# Fitting an antibody to the strand, loops and helix of LST7

A protein surface rich in charged and polar groups poses a chemical problem: a binder must replace the water it strips from those groups while also covering the nonpolar side chains among them. This site on LST7, from *Saccharomyces cerevisiae*, spread such a mixture across a strand, several loops and a helix.

Target sequence: MSSTVISLAHFCDKHGPRIISVTQSAEKGTLGEELLVPDYPTESYCESCLLQFPEESTRSMRCFIEDVPFITTQYSSIRYQLLNSIIKRAFSEETMIYDNMPFIFFDDLRGLNLVIGFKLYDENARGNERRYCFILTVDSRSHDDSMKMLSEHWNFIIGGFDKMIAYIKNIHKSEFLGKNKTVENNLETLNNNAFIGSYLRANKSKFGRNLVSLTDDKFLFVRIHKWNSFLLHTVMNENKLP

Starting antibody Fv: VH: QITLKESGPTLVKPTQTLTLTCTFSGFSLRTNGVAVSWIRQPPGKALEWLASIYGEDKTRNNPSLKSRLTVTKDTSKNQVVLTMTNMDPVDTATYYCARLQDYNYFDYWGQGTLVTVSS VL: DIQMTQSPSSLSTSVGDRVTITCRASQGIKSYLAWYQQKPGKAPKLLIYEASSLQSGVASRFSGSGSGTDFTFTISSLQPEDVATYFCQQLYSWPRTFGQGTKLEIK

Backbone model:
Amino acid sequence: MSSTVISLAHFCDKHGPRIISVTQSAEKGTLGEELLVPDYPTESYCESCLLQFPEESTRSMRCFIEDVPFITTQYSSIRYQLLNSIIKRAFSEETMIYDNMPFIFFDDLRGLNLVIGFKLYDENARGNERRYCFILTVDSRSHDDSMKMLSEHWNFIIGGFDKMIAYIKNIHKSEFLGKNKTVENNLETLNNNAFIGSYLRANKSKFGRNLVSLTDDKFLFVRIHKWNSFLLHTVMNENKLP
Amino acid sequence: QITLKESGPTLVKPTQTLTLTCTFSGFSLRTNGVAVSWIRQPPGKALEWLASIYGEDKTRNNPSLKSRLTVTKDTSKNQVVLTMTNMDPVDTATYYCARLQDYNYFDYWGQGTLVTVSS
Amino acid sequence: DIQMTQSPSSLSTSVGDRVTITCRASQGIKSYLAWYQQKPGKAPKLLIYEASSLQSGVASRFSGSGSGTDFTFTISSLQPEDVATYFCQQLYSWPRTFGQGTKLEIK
Repeated sequence: MSSTVISLAHFCDKHGPRIISVTQSAEKGTLGEELLVPDYPTESYCESCLLQFPEESTRSMRCFIEDVPFITTQYSSIRYQLLNSIIKRAFSEETMIYDNMPFIFFDDLRGLNLVIGFKLYDENARGNERRYCFILTVDSRSHDDSMKMLSEHWNFIIGGFDKMIAYIKNIHKSEFLGKNKTVENNLETLNNNAFIGSYLRANKSKFGRNLVSLTDDKFLFVRIHKWNSFLLHTVMNENKLP
Repeated sequence: QITLKESGPTLVKPTQTLTLTCTFSGFSLRTNGVAVSWIRQPPGKALEWLASIYGEDKTRNNPSLKSRLTVTKDTSKNQVVLTMTNMDPVDTATYYCARLQDYNYFDYWGQGTLVTVSS
Repeated sequence: DIQMTQSPSSLSTSVGDRVTITCRASQGIKSYLAWYQQKPGKAPKLLIYEASSLQSGVASRFSGSGSGTDFTFTISSLQPEDVATYFCQQLYSWPRTFGQGTKLEIK
């Protein structure tokens, strides 16, 4: 079981900080089934909080890279308390400006964490924006070993998160412009006010939207799972000790 | 290397039940988002998706065939079985099994088996 | 169900020529479309997924484009080994549906 995990989290208007997905690895040559058994109470999650794969009932994904299983789930049953503490700290950090600038925090409770926040427009959200972050967590007893791993992989990890965030922002922007262009054309026929049309739609839709809905990409979490698995696998291979 | 191979009868009489087996290797049907699917092609006609079974045990059947289709798997034998009831001459086709990857596309196909339905 | 309509139904052209095949969906499917090659007596082979992404190991002369309802498959310079039937498939919803195919021959 790897000490390194990648999380995607957001600040839910209703629930506060919530993990959307956690990607973890298990021992090479195993099936990693201990990571696939999350029973979680769905009553504490709204649409915007849920990990959503193309099959509606599926809340986890497993793949294998060189016989190492990588598993993405809604939460980690073995790291639940740790990760909840981490996201509460990350979203309360006054210096996080959600502009893809990374920041790091470390303590004995939470381990070493590299956080990159970003925002997406959502007319259904308070303030018309949703706040997200990707977090690399090193759950290790040794601060020196954690900092060594992070320093050796800094550019790779940051570049990896930046690429995924750029992808998400780009397809979200394309979906947003497509919908607003249609709305603007209809409003120009009736009253030439796209802002009023967008405002009226927001008032009629009261549910926070899932990332899949915001990007209109039903495979989004499949891509995130595979990308995060690739990032973790690369870090693990380059950090192998003799 | 990933392979799939169809096996079963090549001649079936009207009203009989067809049972086809797909034996695969080189991948695990325990990976979420991976399915083994059955697709048929009548002579000179378009491909038609029949059924899929996923690593997470979810199944999907083509609603145009209603309850005629049953798909099951045996992950220890790397096999998927299609059962299709009440065969009719219109069901004459080449039957393929294929791997669905990432909930998305059919990236590896078996060679297919021609099943003829006639009296 | 989403119907996929291909054109032309058959095409005969010369080695080295540019080949264009079109596929139209009965409703918007965004970029969720795949292209397959099927040689006579052989299984289909995936060439392109999600409209324009080239599958690993597929020659770069094959390409795809389009979104929404109208999609195009292109062979930039036809080779003798490209004689086959080509068909599209929508990935947008269940049931997955296929175009009827375009038979490509060399004259």

All structures and effects reported here came from computed predictions, not measurements. Binder residues carry the label VH or VL, and all others belong to LST7. Numbering is sequential along each chain.

## The contacts at Phe219 and Arg223 of LST7

The first variant combined VH N104Y with VL E50Q. VH Asn104 had rested against target Phe219, and VL Glu50 had formed a salt bridge with target Arg223. Together, the substitutions made predicted binding far worse, and the antibody could not be placed reliably on the target. Crowding by the tyrosine or loss of the charge pair could have been responsible. The starting design remained the running best.

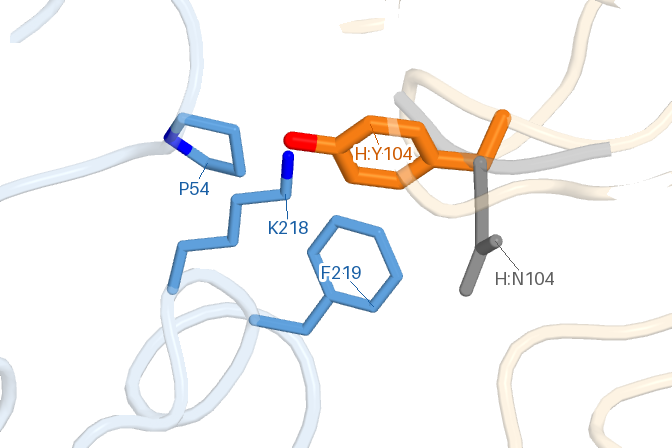
VH N104Y near Pro54, Lys218 and Phe219, with the old side chain in gray, the new one in orange and target residues in blue. These views use one predicted model apiece and draw its polar contacts as dashes; only those that persist from model to model count as bonds in the text.

The next variant paired VH G55W, at a position with no consistent target contact, with VH N104T, beside target Phe219. It was predicted to bind better and became the running best. VH Thr104 still lay against Phe219, while VH Trp55 found no steady partner. Elsewhere, VH Thr31 met target Cys63, and VH Asn32 traded a hydrogen bond to the backbone of target Ser60 for backbone pairing with Arg62. A better fit along the strand may have helped, but neither substitution could be credited alone.

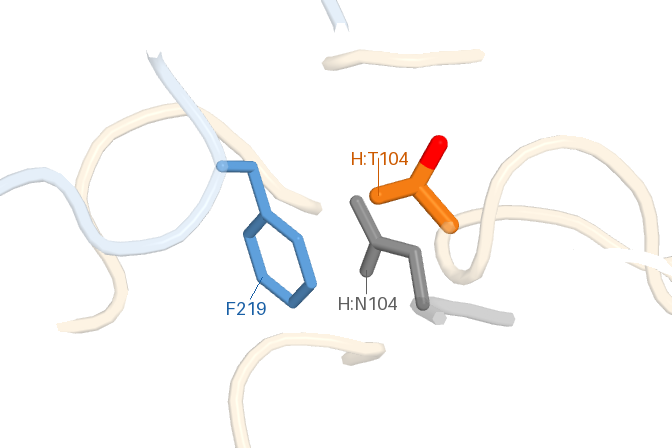
VH N104T beside target Phe219.

VL E50L replaced the glutamate that paired with target Arg223 with a nonpolar side chain. Modelled binding dropped sharply, and the substitution was set aside. No dependable arrangement of the complex emerged. Since leucine cannot balance a positive charge, the result suggested that this salt bridge helped anchor the antibody.

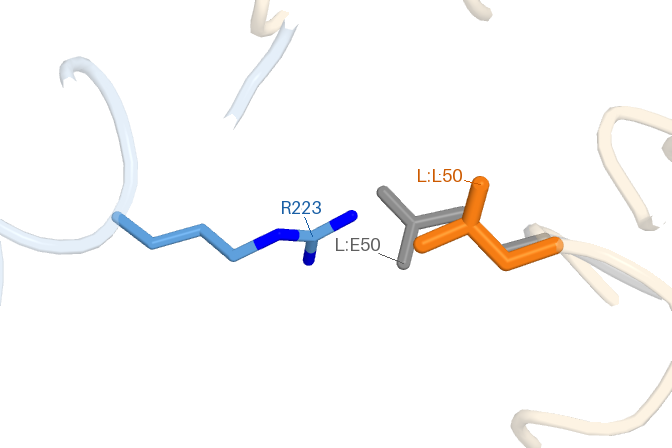
VL E50L near target Arg223, with the previous binder superimposed on the new pose.

## The VH loops

VH N32E changed a residue that touched target Met61 and hydrogen-bonded to the backbone of Arg62. The substitution made the antibody bind far worse in the prediction and was not kept. The glutamate bonded to target Thr58 instead, while VH Arg30 lost its backbone bond to Arg62 and VH Thr31 left Cys63. The longer side chain probably pushed the loop out of register with the strand.

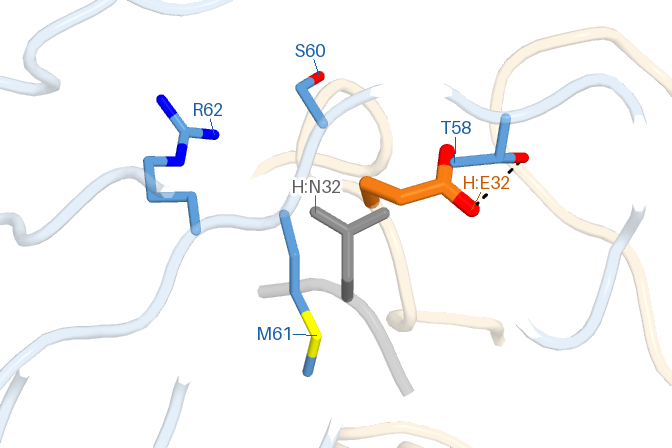
VH N32E among target Thr58, Ser60, Met61 and Arg62.

VH W55G and VH Y103D were then made together. The tryptophan had no regular partner, whereas the tyrosine lay against target Pro54, Glu55, Phe219 and Val222. This variant was predicted to bind far worse, leaving the running best unchanged. The antibody adopted a different pose, in which neither new residue held a contact. Replacing an aromatic bridge with an acid near Glu55 was a plausible cause, although its effect was not isolated.

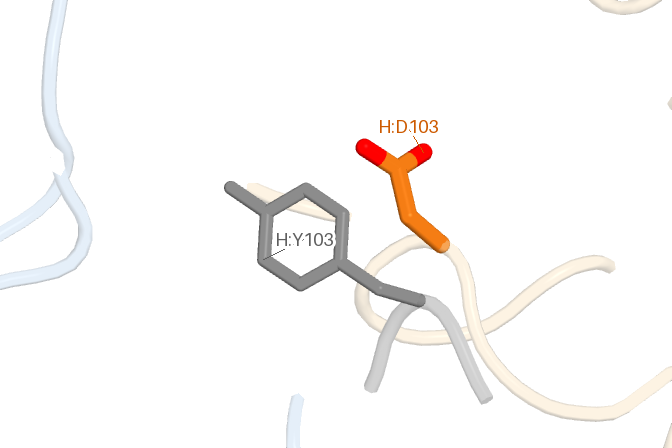
VH Y103D, with the previous binder superimposed on the new pose and no target residue near enough to draw.

## VL and the target loop around Asp216

VL K30N replaced a lysine that touched target Asp216 and formed a salt bridge with it. Predicted binding rose, and this variant became the running best. The asparagine hydrogen-bonded to the backbone of Asp216. Exposed salt bridges often contribute little because water competes for both charges, so a short, neutral amide may have suited this loop better.

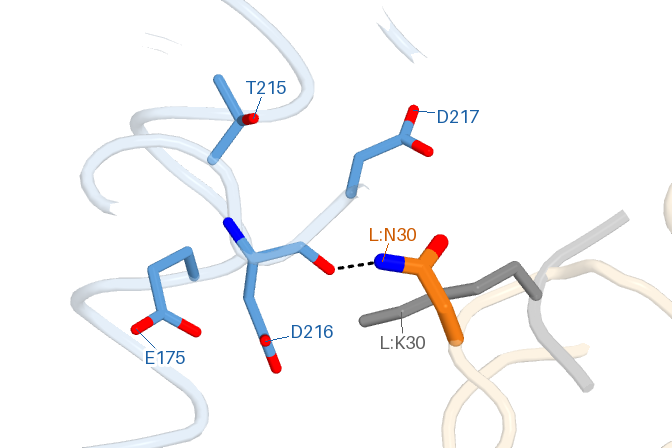
VL K30N near target Glu175, Thr215, Asp216 and Asp217.

VL Y92Q changed a tyrosine that lay against target Lys218 and also bonded to it through its own backbone. The substitution made computed binding far worse and was discarded. Glutamine preserved the hydrogen bond but lost the packing, and across the interface VH Asn32 lost its backbone pairing with target Arg62. The ring probably helped orient the whole antibody by covering the lysine's hydrocarbon stem.

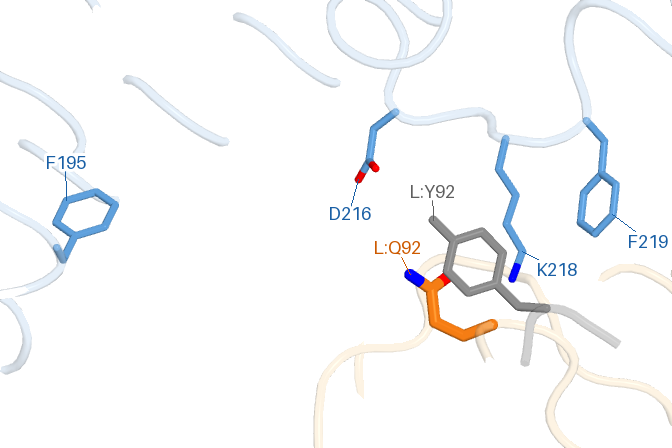
VL Y92Q near target Phe195, Asp216, Lys218 and Phe219.

## CDR-H1 along the target strand

VH N32G removed the side chain from the residue contacting target Met61 and Arg62. The variant was predicted to bind about as well and was not adopted. The glycine backbone bonded to target Thr58 and Ser60, and VH Thr31 shifted onto Leu36, Met61 and Arg62. These contacts apparently compensated for those lost.

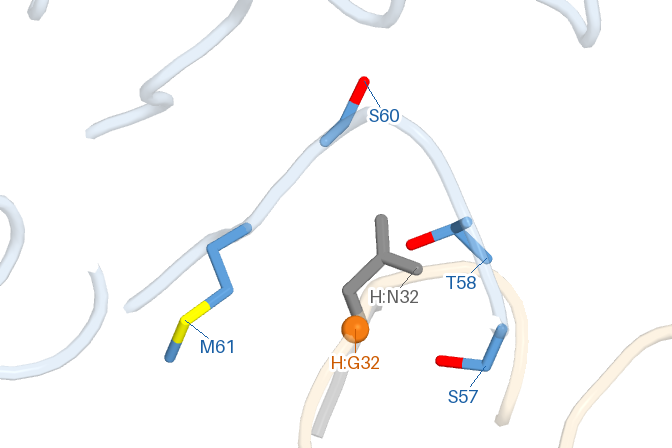
VH N32G near target Ser57, Thr58, Ser60 and Met61, with the previous binder superimposed on the new pose.

VH N32D replaced the same asparagine, beside target Met61 and Arg62, with an acid of similar size. Expected binding stayed level, so the running best stood. Aspartate preserved the asparagine's contacts, which suggested that glutamate had been penalized more for its length than for its charge.

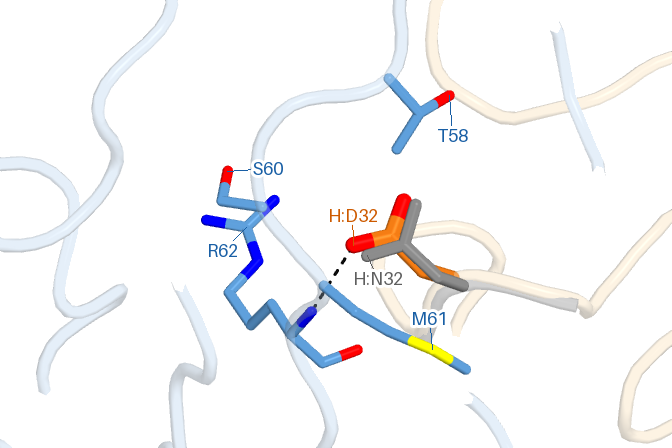
VH N32D among target Thr58, Ser60, Met61 and Arg62.

VH N32S put a small hydroxyl-bearing residue at this contact with target Met61 and Arg62. It made predicted binding slightly better and was carried forward. Serine retained both the packing and the bonds to the target backbone, so the contacts did not explain the small gain.

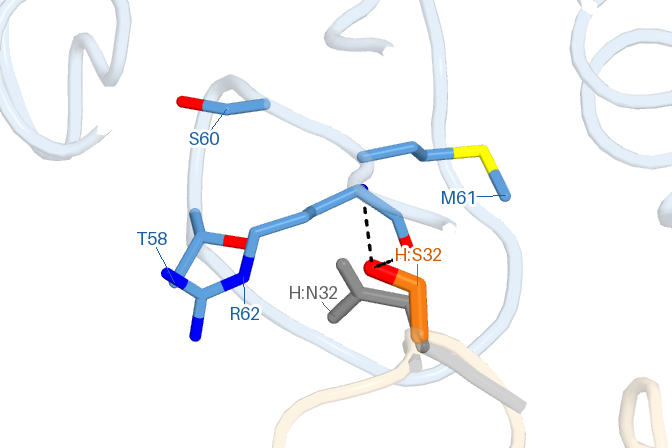
VH N32S among target Thr58, Ser60, Met61 and Arg62.

VH R30D reversed the charge of an arginine that touched target Leu31, Phe64 and the similarly charged Arg62. The variant bound about as well in the prediction and was not kept. Aspartate retained the Phe64 contact and a bond from its backbone to Arg62, while VH Trp55 settled against Leu31 and Arg62. Relief of repulsion and the tryptophan's contacts may have offset the lost packing.

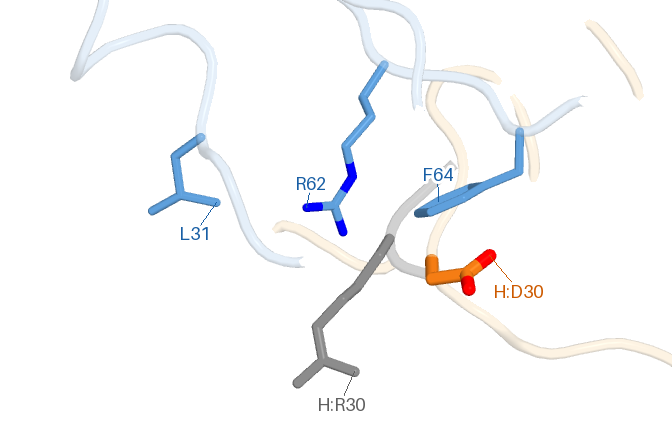
VH R30D near target Leu31, Arg62 and Phe64.

## CDR-L3 at target Phe219

VL L91F enlarged a leucine that only grazed target Phe219. Modelled binding rose, and the substitution joined the running best. The phenylalanine rested against Phe219, probably filling space that leucine had left open. Farther away, VH Arg30 gained a salt bridge with target Asp67, and VH Ser32 and VH Trp55 met Arg62, although VL Tyr32 lost contacts with Asp217 and Arg223.

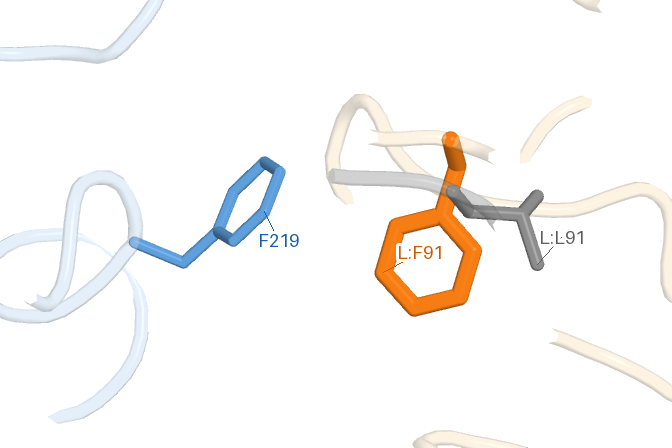
VL L91F beside target Phe219.

## CDR-H2 and the target loop around Ser57

VH K58R exchanged a lysine that hydrogen-bonded to target Ser57 for another long, basic residue. It made no appreciable difference to predicted binding, and lysine was retained. Arginine bonded to both Ser57 and Thr58 and also touched Glu55. The added contacts may only have repaid the cost of ordering and desolvating the side chain.

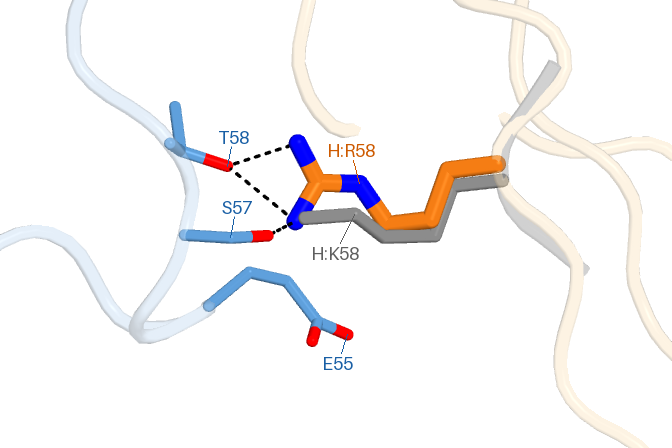
VH K58R near target Glu55, Ser57 and Thr58.

VH K58S gave the same partner of target Ser57 a short, neutral side chain. This variant was predicted to bind far worse and was rejected. Serine made no lasting contact, and the VH Arg30 salt bridge to Asp67 and the VL Tyr92 packing against Lys218 also disappeared. The position seemed to need reach, positive charge near target Glu55, or both.

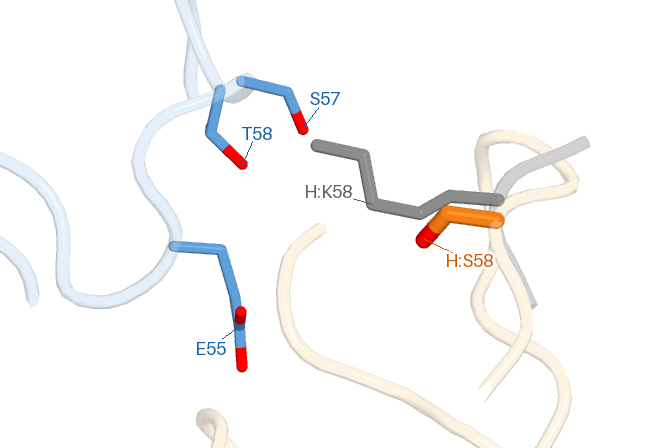
VH K58S near target Glu55, Ser57 and Thr58.

## The interface as a whole

The best design overall carried N32S, G55W and N104T in VH, together with K30N and L91F in VL. It was predicted to bind far better than the starting antibody, with a confidently modelled interface.

Final sequence: VH: QITLKESGPTLVKPTQTLTLTCTFSGFSLRTSGVAVSWIRQPPGKALEWLASIYWEDKTRNNPSLKSRLTVTKDTSKNQVVLTMTNMDPVDTATYYCARLQDYTYFDYWGQGTLVTVSS VL: DIQMTQSPSSLSTSVGDRVTITCRASQGINSYLAWYQQKPGKAPKLLIYEASSLQSGVASRFSGSGSGTDFTFTISSLQPEDVATYFCQQFYSWPRTFGQGTKLEIK

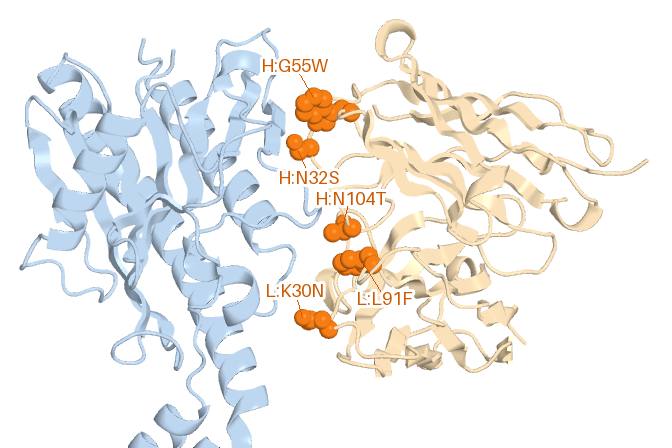
The whole final complex, with LST7 in pale blue, the binder in pale orange and side chains that differ from the start as orange spheres.

The predictions favored an aromatic center, with VL Phe91 against target Phe219, VL Tyr92 against Lys218, and VH Tyr103 spanning Pro54 and Val222. They also favored an acid at VL 50 facing target Arg223, a long basic residue at VH 58 near Ser57, and asparagine over lysine at VL 30 beside Asp216. Along the target strand, backbone bonding with a compact residue at VH 32 served well, serine slightly best, while VH 30 accepted either charge. VH Trp55 and VH Thr104 were supported only as a pair.

The substitutions to avoid, by the same predictions, were glutamate at VH 32, serine at VH 58, leucine at VL 50 and glutamine at VL 92. Aspartate at VH 103, tyrosine at VH 104 and glutamine at VL 50 were also suspect, although each was tested only alongside another change.